User: Which surface does this 88-residue minibinder cover on its target, a ferritin-like domain-containing protein from Pectinatus?

Target: MSEIFQVSDLLNSMVRLEKTGYDFYTKMAAESADTKISSFFNFLANEEKKHEKIYINLSNEYKNGLSIDETLDDDYKSYLNVLIKQNFAFDNLKRPTLKEALKFSISLEKDTLLYVNEIQIIFKNEKADVFSRIKQEEESHLKMLSEYSQKNL

Starting binder: GMSIEELAEKLAEVFKDGFSAASFMYILMAIHDGEELSAEEIVERAKRYGGKLTEEQKEILEEVAEEVREMSDEEFEELFDEVLKLAQ

Backbone model:
């Protein structure tokens, strides 16, 4: 039996990832007593909100799929369906320490990069400038958060 | 020197071409905290975080960095708030 995959489901996973990032960074900004750290998290939150809006629009645009959806092999579709089912909630991080916050932030940025890499494979040249720009911004986030974590932990 | 509003406007122009606002402000935070970064080191760090810079973006980065080094904490907080407002 062939695996069923809809690219809009993967794009909606990105919407959930970006919304989780926005919500978390907004929380960290609000909870930080250091105004520079609060401002830093607010900038991250703003960039995640921008990405969320882009993925919402893309999910709507491709709600009827891509022409290549039927050319993907079943093992790859199975893998993509596992990615689609992942949960990114942070409800167990009520008042995270800076260490816990940075660990979650880094994990979230890694997940975002994993997903955008798969989206790039699926979309090939379609929307390539959009996905490349988002990927570059998420790579920037991961590098900064990783460096900040090394300096402060 | 430039007003906080003028600096924020220059930074917002940098963000138009996909250079990450967060990464740029992170570099400025380090400079304000007293890191001794040469112009070359600032540009190299910016490239590491945000990819390739245009010559115009490089000039803006260097100009703003010089102003940021001398800011009070209150002025720097105001700059962050203004840039965030323009980036929304």

Model: It covers a helical face where the target's hydrophobic Phe40, Phe43 and Met144 lie among polar residues, including Lys36, Ser39, Glu47 and Glu147. All structures and binding outcomes here are computed, not measured.

User: The binder's Phe80, in helix 5, rests against target Ser39 and Phe43. Where does Phe80Leu stand relative to the starting design?

Model: Ahead in predicted binding, so it becomes the running best. Leu80 touches target Ser39, as binder Met29 now does. The smaller side chain may let the helices settle closer.

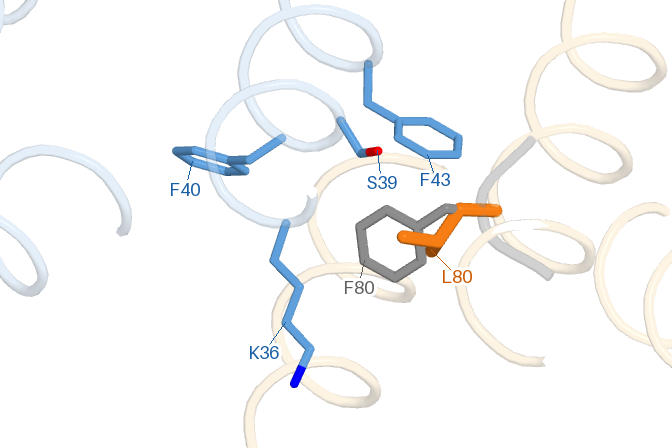
Phe80Leu, with the old side chain gray, the new one orange, and target Lys36, Ser39, Phe40 and Phe43 blue. Only one of the repeated predictions is pictured each time, with dashes for its possible hydrogen bonds; some don't hold up in repeat predictions, and the text doesn't count them.

User: Met25, in binder helix 2, contacts target Phe43. Will Met25Tyr let the binder engage more strongly?

Model: No, far less strongly, by prediction. No reliable binding arrangement emerges; perhaps the rigid ring cannot fit where flexible methionine does.

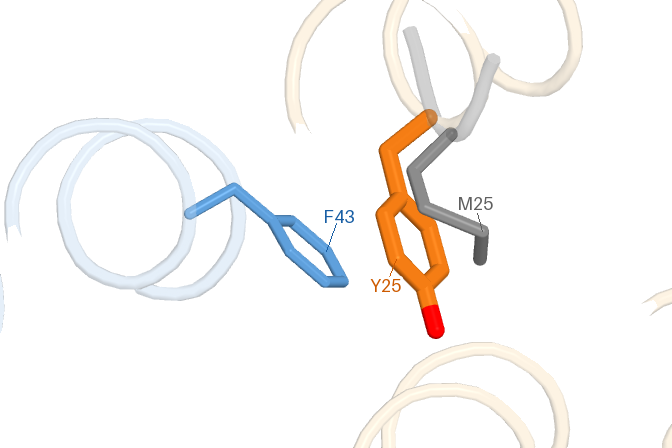
Met25Tyr beside target Phe43.

User: The binder's loop residue Lys16 has no steady contact, while Tyr26 in helix 2 meets target Phe40, Met144 and Tyr148. True or false: Lys16Val with Tyr26His binds less tightly than the running best.

Model: True, predicted binding is much weaker, with no dependable placement. Smaller, more polar histidine may cover that hydrophobic patch poorly, though either substitution could be responsible.

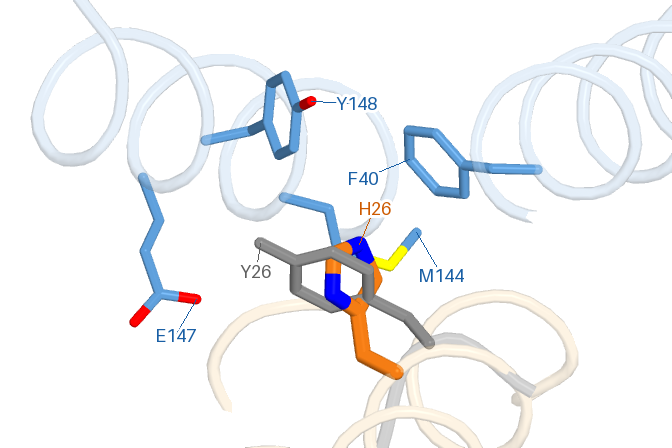
Tyr26His overlaid on the earlier pose, near target Phe40, Met144 and Tyr148.

User: Tyr26Ile changes that same tyrosine, alongside Gly50Ala in helix 3, where the glycine backbone hydrogen-bonds to target Gln136. Does this pair gain affinity?

Model: No, predicted affinity falls sharply, and the complex becomes uncertain. Losing the aromatic ring or crowding the glycine site could each explain it.

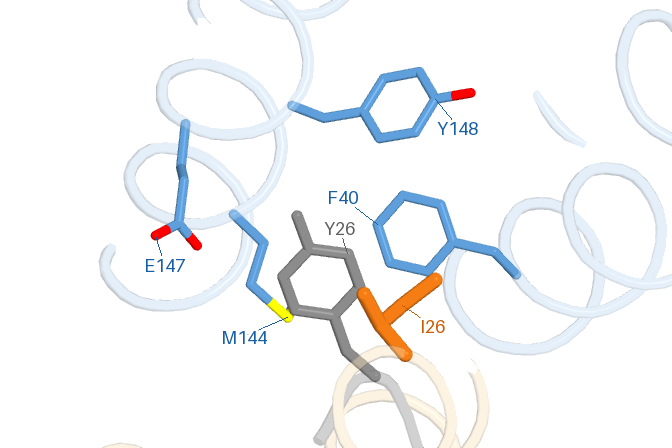
Tyr26Ile superimposed on the earlier pose, with target Phe40, Met144 and Tyr148.

User: Binder Tyr49, in helix 3, lies against target Met144 and Glu147, hydrogen-bonding to Glu147 and, through its backbone, Ser140. Where does Tyr49Arg stand?

Model: Behind the running best in modelled binding, without a trustworthy pose. Arginine could pair with glutamate, but probably cannot replace the ring's packing.

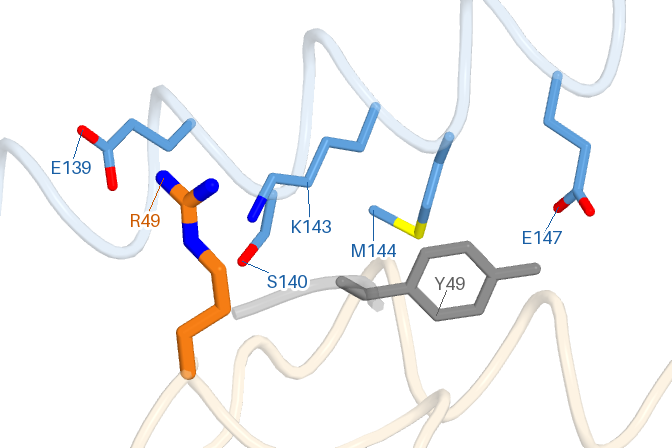
Tyr49Arg overlaid on the earlier pose, near target Ser140, Met144 and Glu147.

User: Back at the methionine touching target Phe43, will Met25Arg strengthen engagement?

Model: No, binding is expected to be far weaker, and no clear docking emerges. Burying a charge beside that aromatic ring is probably costly.

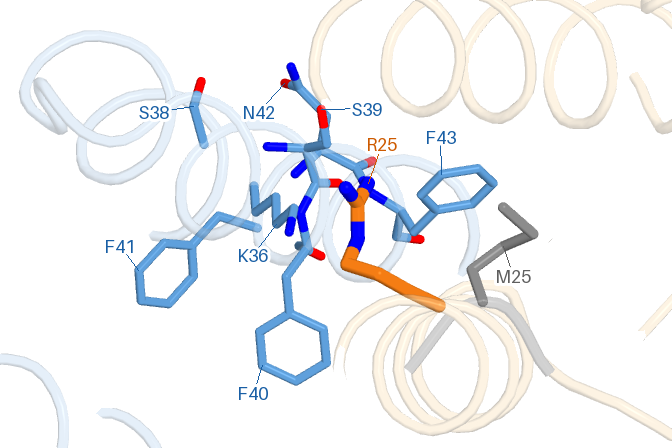
Met25Arg placed on the earlier pose, near target Ser39, Phe40 and Phe43.

User: True or false: Tyr26Trp, replacing the ring against target Phe40, Met144 and Tyr148, loosens binding.

Model: False; predicted binding tightens, and the substitution is kept. Trp26 retains those contacts and hydrogen-bonds to target Glu147, although binder Asp33 loses its packing against target Lys36. The broader ring likely fills the patch better.

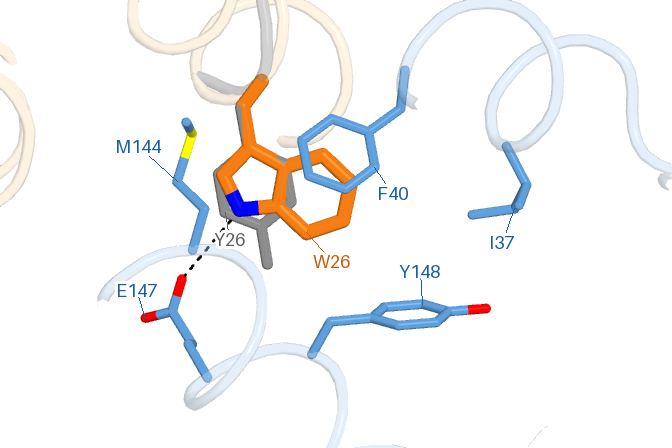
Tyr26Trp among target Ile37, Phe40, Met144, Glu147 and Tyr148.

User: Binder Ser23, in helix 2, hydrogen-bonds to target Ser140, and the backbone of Ala87, in helix 5, to target Asn46 and Lys50. Does Ser23Ala with Ala87Leu raise affinity?

Model: Yes, computed affinity improves, and both carry forward. Ala23 meets target Met144 and Leu87 reaches target Phe43, while binder Glu35 loses its salt bridge to target Lys151. Added hydrophobic contact may outweigh the lost polar bonds, but neither substitution can be credited alone.

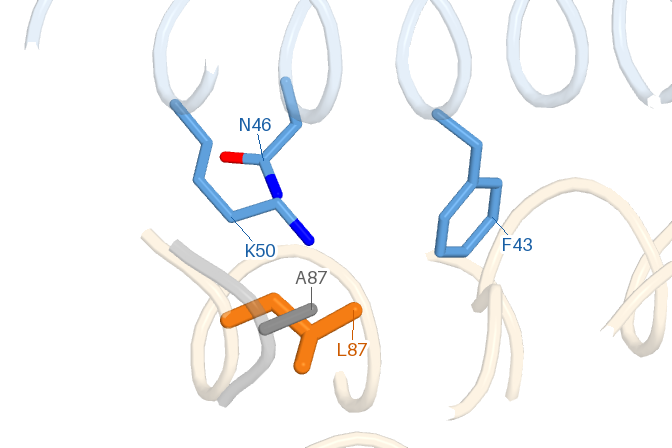
Ala87Leu beside target Phe43, Asn46 and Lys50.

User: Glu77, in binder helix 5, touches and hydrogen-bonds to target Thr35. How does Glu77Gln compare with the running best?

Model: It comes out ahead in predicted binding and is retained. Gln77 keeps those contacts and adds a hydrogen bond to target Ser39, plausibly because an amide can donate as well as accept.

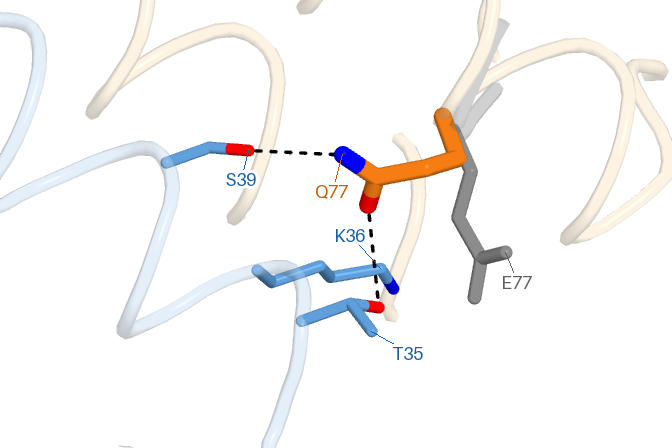
Glu77Gln with target Thr35, Lys36 and Ser39.

User: Binder Leu87 now leans on target Phe43. Will Leu87Tyr make it engage more strongly?

Model: No, less strongly in the prediction. Tyr87 only grazes target Asn46. Binder Leu80 loses its contact with target Phe43, and binder Leu84 trades target Asn46 for Ser39. The bulkier ring seems to disturb how helix 5 sits.

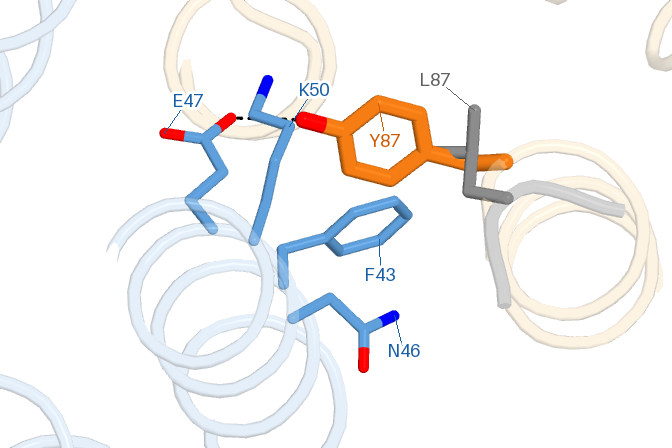
Leu87Tyr near target Phe43, Asn46, Glu47 and Lys50.

User: The binder's Phe19, in a loop, and Phe24, in helix 2, make no consistent target contact. True or false: Phe19His with Phe24Ala binds less tightly.

Model: False; modelled binding is tighter, so both join the running best. Neither new residue steadily touches the target, so the contacts leave this gain unexplained.

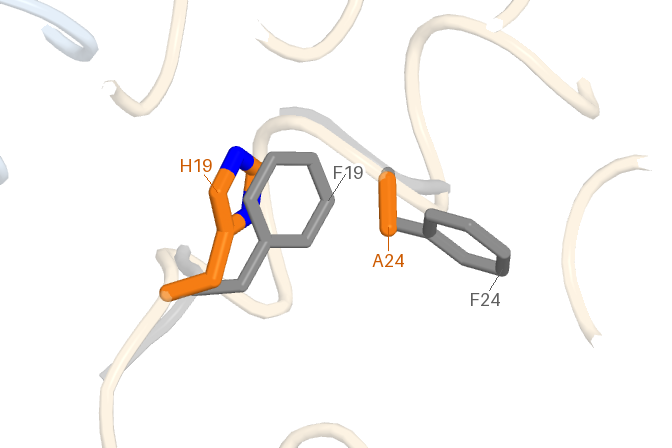
Phe19His and Phe24Ala, with no target residue near enough to draw.

User: Binder Met25 and Leu80 both contact target Phe43, and Leu80 also touches target Ser39. Is Met25Asn with Leu80Tyr an affinity-gaining step?

Model: No, predicted affinity drops steeply, leaving no convincing arrangement. Asparagine may remove hydrophobic packing, and tyrosine may crowd the site; their effects cannot be separated.

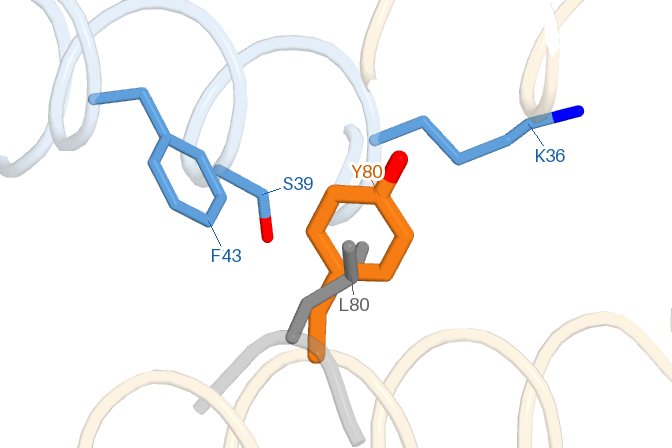
Leu80Tyr beside target Lys36, Ser39 and Phe43.

User: Binder Gln77 bonds to target Thr35 and Ser39, while Leu87 meets target Phe43. Where does reverting both, with Gln77Glu and Leu87Ala, leave the design?

Model: Far behind in predicted binding. Glu77 touches target Thr35 without those hydrogen bonds, and Ala87 just brushes target Lys50. The binder shifts: its Phe15 and Ala21 meet target Phe43 and its His19 meets target Arg133, but its Ser20, Ala21 and Ala22 lose their hydrogen bonds to target Glu47. Together, the replaced residues may help hold this design in position.

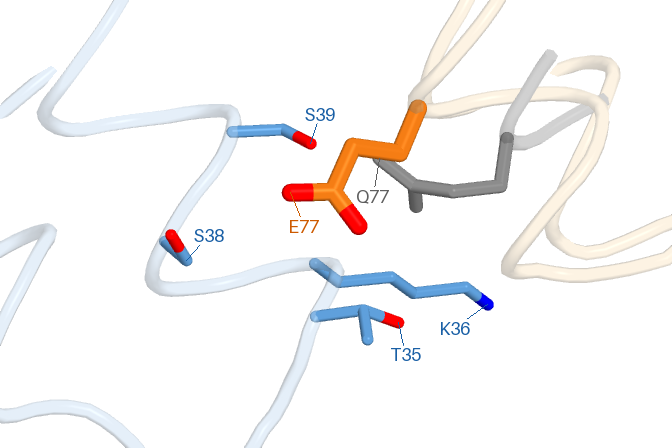
Gln77Glu near target Thr35, Lys36 and Ser39.

User: In binder helix 5, Phe76 lies against target Lys36, and Leu80 against target Ser39 and Phe43. Will Phe76Asn with Leu80Ile strengthen binding?

Model: No, computed binding is much weaker, with no reliable placement. Asparagine may leave the lysine's hydrocarbon stem uncovered, or isoleucine's branching near the backbone may fit poorly.

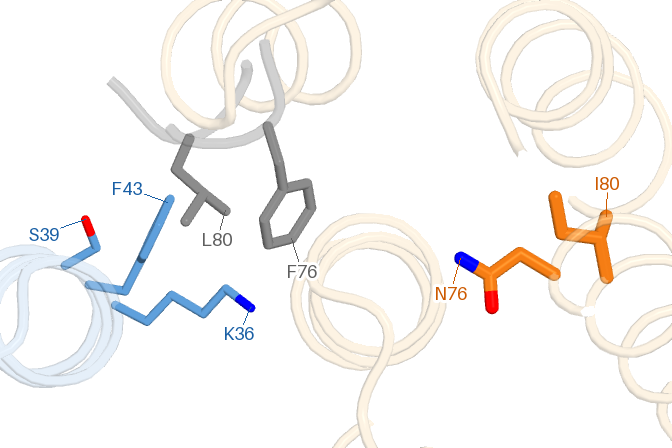
Leu80Ile and Phe76Asn overlaid on the earlier pose, with target Lys36, Ser39 and Phe43.

User: Binder His19 has no steady contact, and the terminal Gln88 skims target Asn46. True or false: His19Met with Gln88Met binds less tightly.

Model: False; predicted binding is roughly equal, so neither is kept. Met19 and Met88 merely brush target Arg133 and Asn46, respectively, while target Lys36 gains packing from binder Leu80 and loses it from binder His32. Both methionines seem too peripheral to add much.

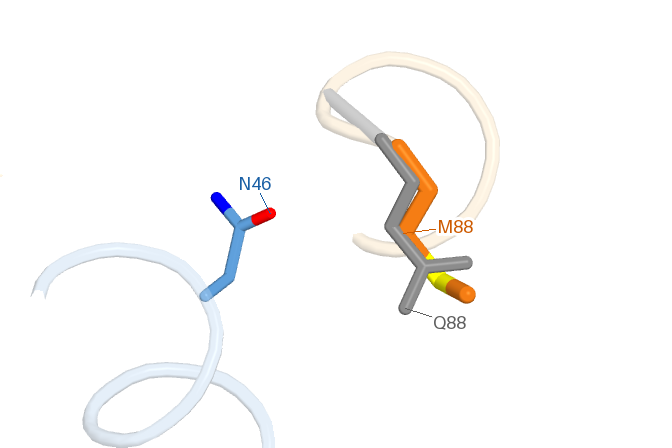
Gln88Met beside target Asn46.

User: Which design is best overall, and what does this target want?

Model: The best combines Phe19His, Ser23Ala, Phe24Ala, Tyr26Trp, Glu77Gln, Phe80Leu and Ala87Leu. Its interface is confidently modelled, and its predicted binding is far better than the starting design's.

Final binder: GMSIEELAEKLAEVFKDGHSAAAAMWILMAIHDGEELSAEEIVERAKRYGGKLTEEQKEILEEVAEEVREMSDEEFQELLDEVLKLLQ

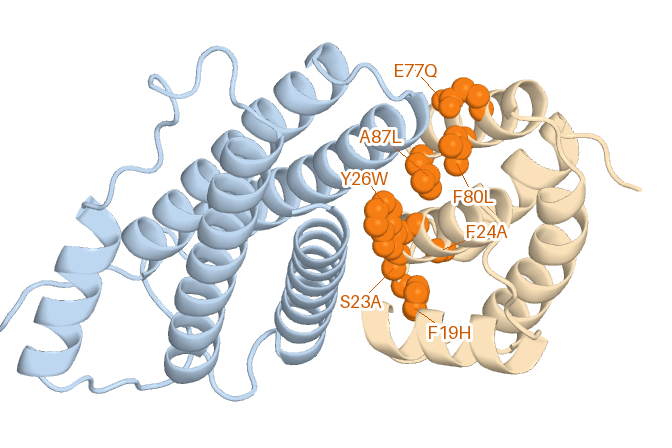
The final complex, with the target pale blue, the binder pale orange, and side chains changed from the start as orange spheres.

The predictions favor aliphatic side chains around target Phe43, supplied by binder Met25, Leu80 and Leu87. They favor aromatics at the neighbouring patch, with binder Trp26 against target Phe40, Met144 and Tyr148, and binder Tyr49 against target Met144 and Glu147.

At the edges, the favored design offers the Gln77 amide to target Thr35 and Ser39, hydrogen bonds from Ser20 through Ala22 to target Glu47, and His32, Asp33 and Phe76 around target Lys36.

The predictions argue against tyrosine or arginine at binder position 25, arginine at 49 and tyrosine at 87. Smaller residues at 26 and asparagine at 25 or 76 also look unfavorable, though that evidence comes only from paired substitutions.